# Antibody Fv design against a ribonuclease R winged-helix domain-containing protein

The target was a ribonuclease R winged-helix domain-containing protein from the DPANN group: MIKEADNLRKNILKIIQKNANPISTQDISTELQKPWHSIQTRCLRLQIENKITGFRVGRINLWQAK

Starting Fv, with heavy (H:) and light (L:) chains each numbered sequentially: VH: QVQLVQSGAEVKKPGSSVKVSCKASGGTFSRYVISWVRQAPGQGLEWMGWIVGLLGVKNYAQKFQGRVIITADESSNTAYMELNSLKSEDTAVYYCAKNRRALTAYGDLDGGGDFDIWGQGTMVTVSS VL: DIVLTQTPLSLPVSLGDQASISCRSSQSLLRSDYDTYLHWYLQKPGQSPKLLIYKVSNRASGVPDRFSGSGSGTDFTLKISRVEAEDLGVYFCSQGYDYLSPTFGAGTKLELK

Backbone model:
Amino acid sequence: MIKEADNLRKNILKIIQKNANPISTQDISTELQKPWHSIQTRCLRLQIENKITGFRVGRINLWQAK
Amino acid sequence: QVQLVQSGAEVKKPGSSVKVSCKASGGTFSRYVISWVRQAPGQGLEWMGWIVGLLGVKNYAQKFQGRVIITADESSNTAYMELNSLKSEDTAVYYCAKNRRALTAYGDLDGGGDFDIWGQGTMVTVSS
Amino acid sequence: DIVLTQTPLSLPVSLGDQASISCRSSQSLLRSDYDTYLHWYLQKPGQSPKLLIYKVSNRASGVPDRFSGSGSGTDFTLKISRVEAEDLGVYFCSQGYDYLSPTFGAGTKLELK
């Protein structure tokens, strides 16, 4: 059902927080070796939780820590 | 008409910091993409980073990462650029400039490098 | 990083001359949206840069039609059909292909002979 400790979500947030510049869903996917959609879904939830800000450049989804 | 007005000239010692302000007037700061560009005496233009006022998202040139902090205050329509650990090589005129196209309502950046409005420039002199 | 190479670095002219300035990019500036992200600025002595041309050939607001831009891919040209005194200064090309990291050419100084 709902996973209380989501290690992927925590690792995504750590990567975003370590970067001074925005980082793409694709770059996070490559670094963690996890599917693009798994990263994107979690980034969208982190944005809803107001922990990161998302924006787009062309078709590239970019994320930066708040 | 949109205008960008910068803070006045500064003289700094090596190892110190400088913080330059850039106030937007006559427009809607929140969706602007504000870049900082510097020009050493007799030299070309060097992009340092940008910020989007509403979102607070920012991007830095690799050369300046760790030394530059770009911020914005939406309530005063002002962007700031702080450069730390100043060296004599940092002597330059520092400009703020706005992208021609603003951030869309959908959060898209469309267009880059086409700065249609520039501040007047702020001379920063770093000398011992 | 995308390198822009301008030629010439100095261009002496007489008023009324036609002037031509070249900018060459280390890679194509054509994006998948079919726009090419090469821009031109003029910086007059003691002034901030001003946008002249965006996306190769589009004149910015208030720019006279004696200024024209052309080119594609990696090779771009700015032309001034009849140089006037107000056109003197340094011309920079810039690229916005990399939205996250725009860069500038070294500049071309347009000056009187």

All structures and binding effects were computed, and none was tested experimentally.

## CDR-H2 and the CDR3 loops

The first variant, H:L55T with H:D108R, left predicted affinity about the same. H:Thr55 kept the leucine's contact with target Thr53. H:Arg108 still lay against target Arg56, but like charges replaced the salt bridge. A new contact between H:Tyr60 and target Ala20 may have compensated. The starting design remained the incumbent.

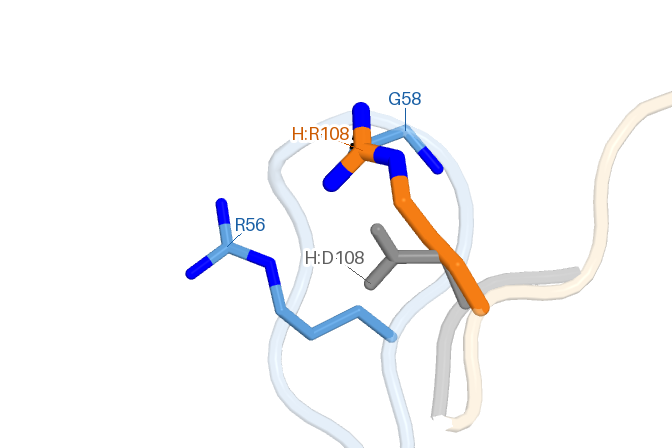
H:D108R near target Arg56 and Gly58, with the old side chain gray, the new one orange and target residues blue. Each close-up shows one of several predicted models, with close polar atoms joined by dashes; only those that persist from model to model count as bonds in the text.

With H:V57T and H:N59Y, computed binding went down. H:Val57 had touched target Thr53, Phe55 and Gln64, whereas the more polar threonine reached only Phe55. H:Tyr59 stayed against target Asn21 and Pro22 but lacked the asparagine's hydrogen bond to Asn21. Backbone hydrogen bonds from H:Lys58 and H:Gly107 also disappeared, suggesting a wider disturbance.

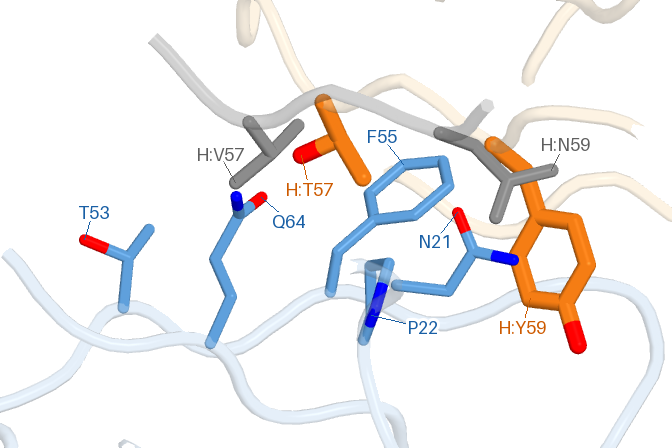
H:V57T and H:N59Y with target Asn21, Pro22, Thr53, Phe55 and Gln64.

Pairing H:G107D with L:Y99K made predicted affinity fall sharply. H:Gly107 had shared a backbone hydrogen bond with target Arg56, and L:Tyr99 had rested on target Val57. The variant could not be placed reliably, so contacts could not show which new charge mattered.

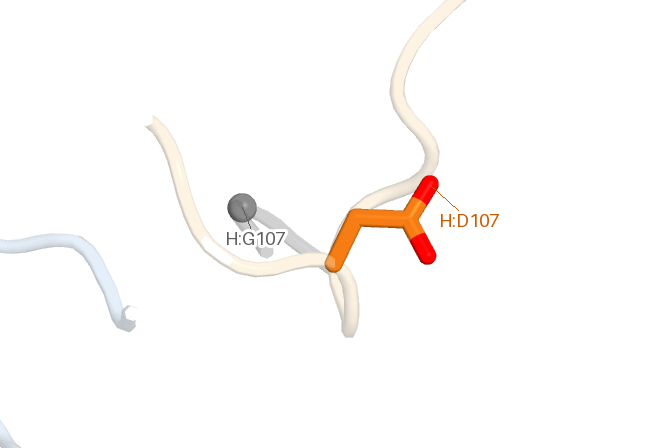
H:G107D overlaid on the incumbent's pose, with no target residue near enough to draw.

The variant carrying H:L55F and H:N59D was predicted to bind far worse, and its position on the target was uncertain. Phenylalanine may have been too bulky beside target Thr53, or aspartate a poor substitute for the neutral amide that bonded to target Asn21.

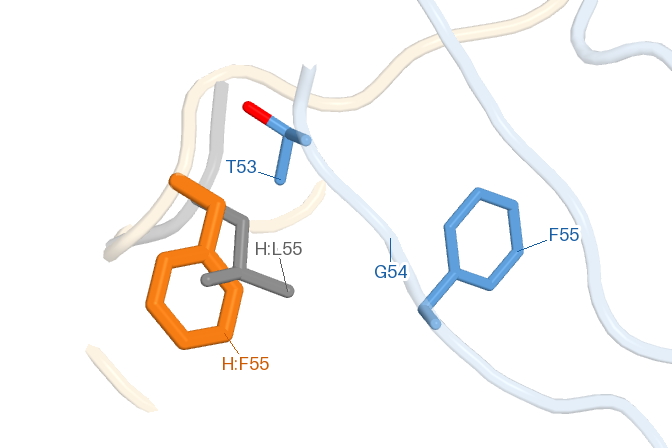
H:L55F overlaid on the incumbent's pose, beside target Thr53, Gly54 and Phe55.

After H:N59S and L:Y99P, computed binding hardly moved. The shorter serine lost the hydrogen bond and only grazed target Asn21 and Pro22. Proline preserved the contact with target Val57, while L:Leu100 picked up target Pro22, perhaps offsetting the loss. Neither edit was kept.

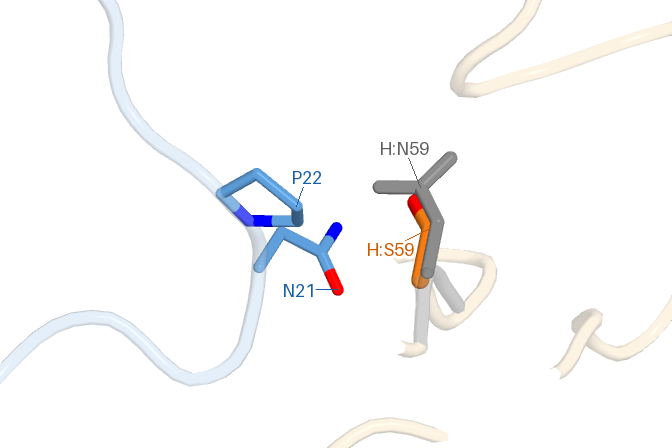
H:N59S beside target Asn21 and Pro22.

Together, H:W50E and H:K58S were expected to reduce affinity greatly. No dependable complex emerged. H:Trp50 had packed against target Phe55, while H:Lys58 had bonded to target Gln64 through its backbone. Since serine retains that backbone, trading an aromatic ring for a charge seemed the likelier cause.

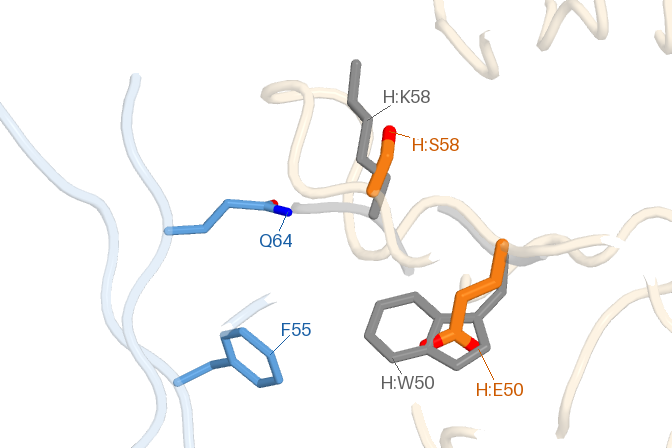
H:W50E and H:K58S overlaid on the incumbent's pose, with target Phe55 and Gln64.

## Around target Phe55 and Arg56

Predicted affinity rose with H:G107Y and H:D108E. Tyrosine kept the backbone hydrogen bond to target Arg56 and added packing on target Phe55, which glycine had no side chain to provide. Glutamate maintained the salt bridge to Arg56, although L:Leu100 left target Leu62. The ring, the longer acid or both may have helped, and this variant became the incumbent.

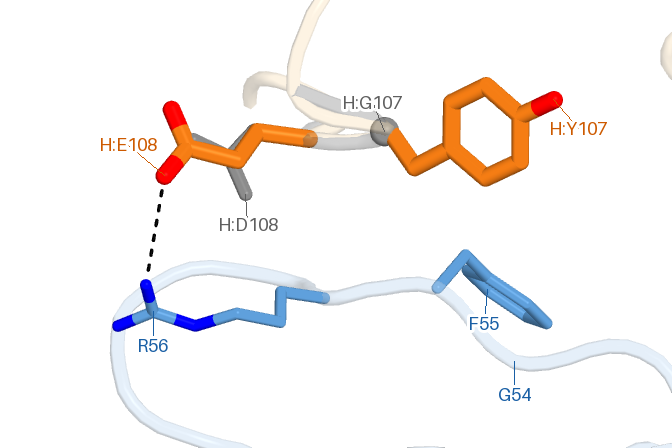
H:G107Y and H:D108E with target Gly54, Phe55 and Arg56.

On that background, H:V57F and L:Y99I sent computed binding far down. Phenylalanine reached target Pro22, Leu62 and Trp63 in addition to the valine's partners. L:Ile99 still met target Val57, but H:Leu109 no longer did. The larger ring may have disturbed the neighboring fit despite touching more of the target.

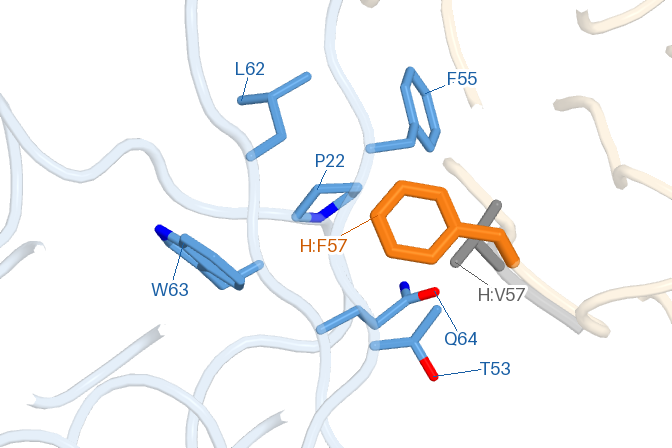
H:V57F among target Pro22, Thr53, Phe55, Leu62, Trp63 and Gln64.

H:E108T with H:L109Q brought a large decrease in predicted affinity. Threonine gave up the salt bridge to target Arg56. Glutamine lost the leucine's packing on target Phe55 and Val57, and its backbone hydrogen bond moved from Arg56 to target Gly58. H:Tyr107 also lost its contacts, suggesting that CDR-H3 had slipped along the target strand.

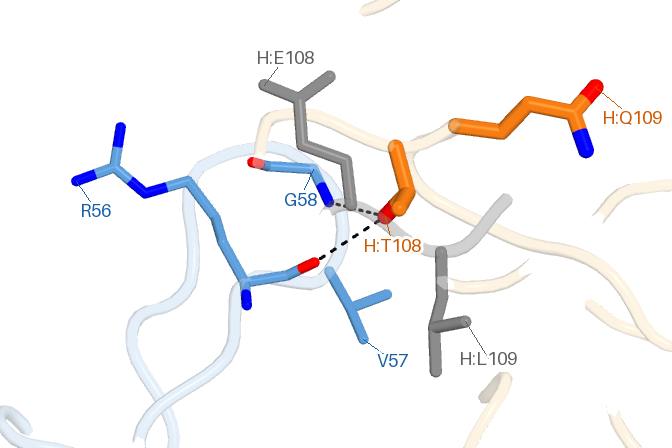
H:E108T and H:L109Q with target Arg56, Val57 and Gly58, the incumbent overlaid on the variant's pose.

When H:V57D was combined with H:N59D, predicted affinity fell steeply. The model gave no trustworthy placement. A carboxylate plausibly suited the valine's site against target Phe55 poorly, and the second acid may have upset the hydrogen bond to target Asn21.

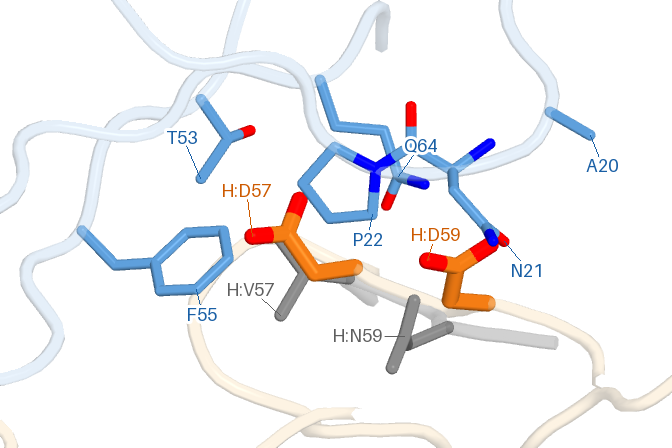
H:V57D and H:N59D overlaid on the incumbent's pose, with target Ala20, Asn21, Pro22, Thr53, Phe55 and Gln64.

The reversion H:Y107G, made with L:S101Y, was predicted to bind about as well as the incumbent. Glycine lost the packing on target Phe55 but kept the backbone bond to target Arg56. L:Tyr101 formed a hydrogen bond to target Asn21, where serine had made no lasting contact. These effects may have cancelled, and the incumbent stayed.

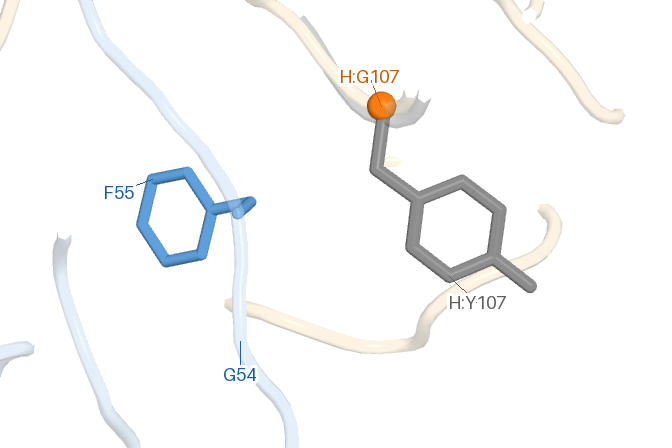
H:Y107G beside target Gly54 and Phe55.

## Target Val57 and the neighboring strand surface

Computed binding went down with H:L109M and L:Y99M. Both methionines touched target Val57, and the backbone bond to target Arg56 survived. However, H:Met109 missed target Phe55, suggesting that branched leucine filled this space better than a flexible, unbranched chain.

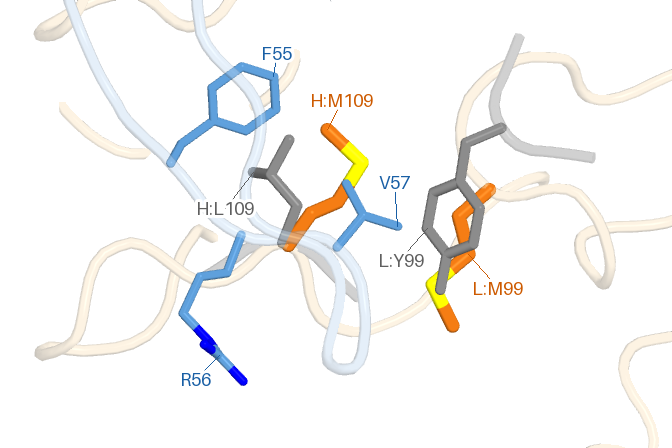
H:L109M and L:Y99M with target Phe55, Arg56 and Val57.

A variant with H:V57P and H:L109Y was predicted to bind much worse. Proline retained target Thr53 and Phe55 but lost Gln64, and may have strained CDR-H2. Like methionine, H:Tyr109 held on to target Arg56 and Val57 while losing Phe55. A new contact between L:Tyr99 and target Ile60 apparently could not compensate.

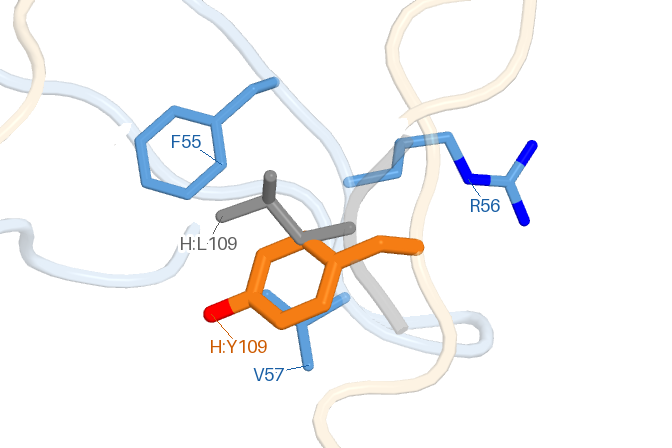
H:L109Y beside target Phe55, Arg56 and Val57.

Introducing H:V57M and L:S32Q decreased predicted affinity. Methionine extended the valine's contacts to target Pro22, Gly54, Leu62 and Trp63, while L:Gln32 merely brushed target Arg59. The added contacts did not explain the decline, though crowding at H:Met57 would fit the earlier phenylalanine result.

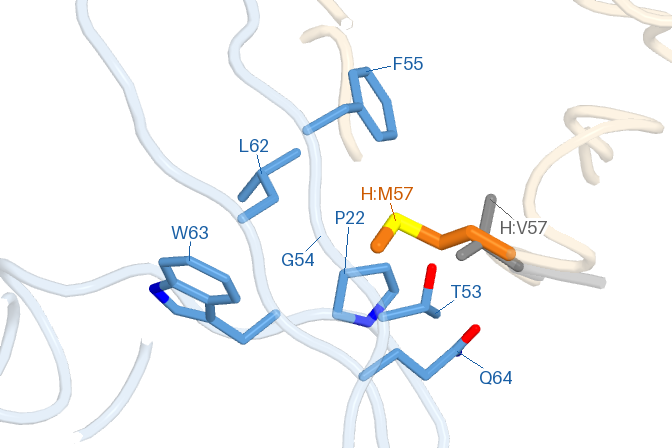
H:V57M among target Pro22, Thr53, Gly54, Phe55, Leu62, Trp63 and Gln64.

H:G56Y plus H:L109E was expected to reduce affinity severely, and the binding geometry was unresolved. Glutamate put a charge where leucine had covered the nonpolar target residues Phe55 and Val57. H:Gly56 had only skimmed target Gln64, but its loop may have needed glycine's flexibility.

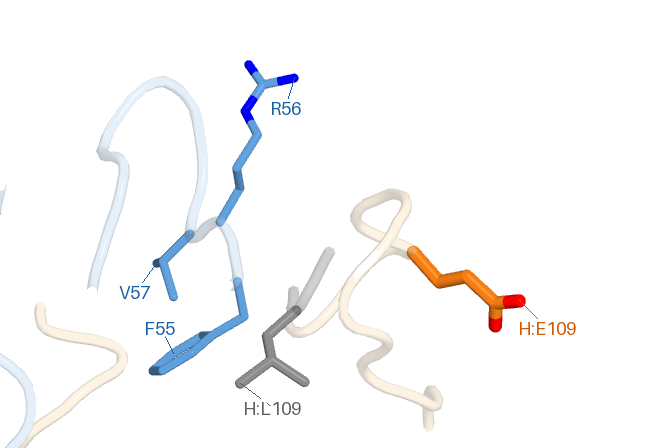
H:L109E overlaid on the incumbent's pose, with target Phe55, Arg56 and Val57.

With L:G96A and L:Y99R, predicted affinity increased. Arginine took over the tyrosine's contact with target Val57, presumably through its aliphatic stem. L:Ala96, like the glycine, made no consistent target contact. L:Leu100 gained packing on target Val57 and Leu62, while H:Tyr107 came away from target Phe55. CDR-L3 may have settled more snugly, though neither edit was tested alone. Both were kept.

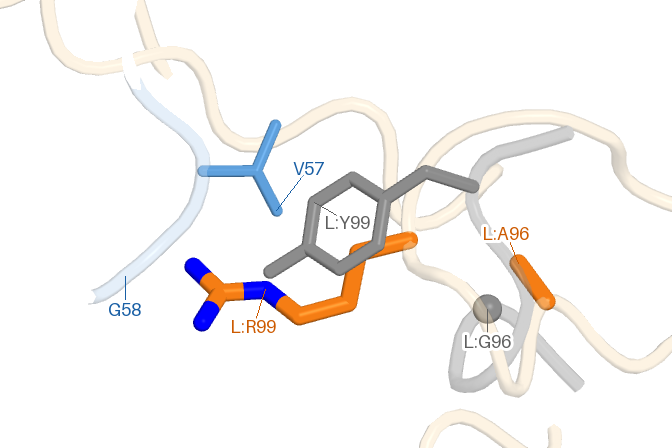
L:G96A and L:Y99R with target Val57 and Gly58.

## The whole interface

The best design carried H:G107Y, H:D108E, L:G96A and L:Y99R, and was predicted to bind far better than the start: VH: QVQLVQSGAEVKKPGSSVKVSCKASGGTFSRYVISWVRQAPGQGLEWMGWIVGLLGVKNYAQKFQGRVIITADESSNTAYMELNSLKSEDTAVYYCAKNRRALTAYYELDGGGDFDIWGQGTMVTVSS VL: DIVLTQTPLSLPVSLGDQASISCRSSQSLLRSDYDTYLHWYLQKPGQSPKLLIYKVSNRASGVPDRFSGSGSGTDFTLKISRVEAEDLGVYFCSQAYDRLSPTFGAGTKLELK

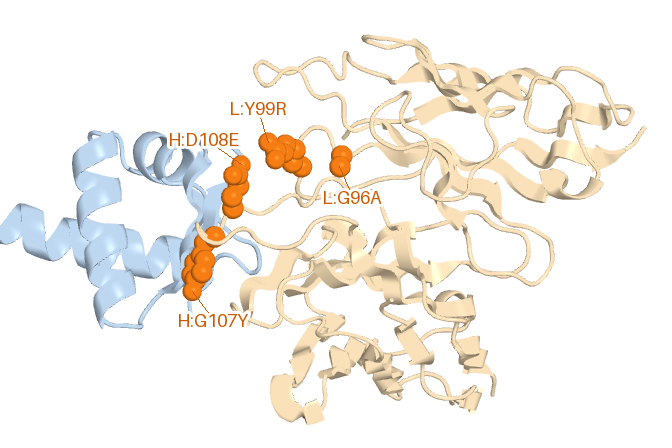
The final complex, with the target pale blue, the binder pale orange and side chains changed from the start as orange spheres.

The predictions favored closely fitted nonpolar cover for target Phe55 and Val57: an aromatic H:Trp50, a compact H:Val57 and a branched H:Leu109, with L:Leu100 spanning target Val57 and Leu62. Backbone hydrogen bonds supported this packing, running from H:Tyr107 and H:Leu109 to target Arg56, from H:Lys58 to target Gln64, and from H:Tyr60 to target Asn21. A small neutral polar residue such as H:Asn59 also suited Asn21.

H:Tyr107 with H:Glu108, and L:Ala96 with L:Arg99, were favored as pairs. The salt bridge to target Arg56 and the contact of H:Tyr107 with target Phe55 looked dispensable, as the final model showed neither.

Because edits came in pairs, preferences at single positions remained inferences. The predictions argued against acids in place of H:Trp50, H:Val57, H:Asn59 or H:Leu109, against enlarging H:Val57 to gain contacts, and against replacements for H:Leu109 that lost touch with target Phe55.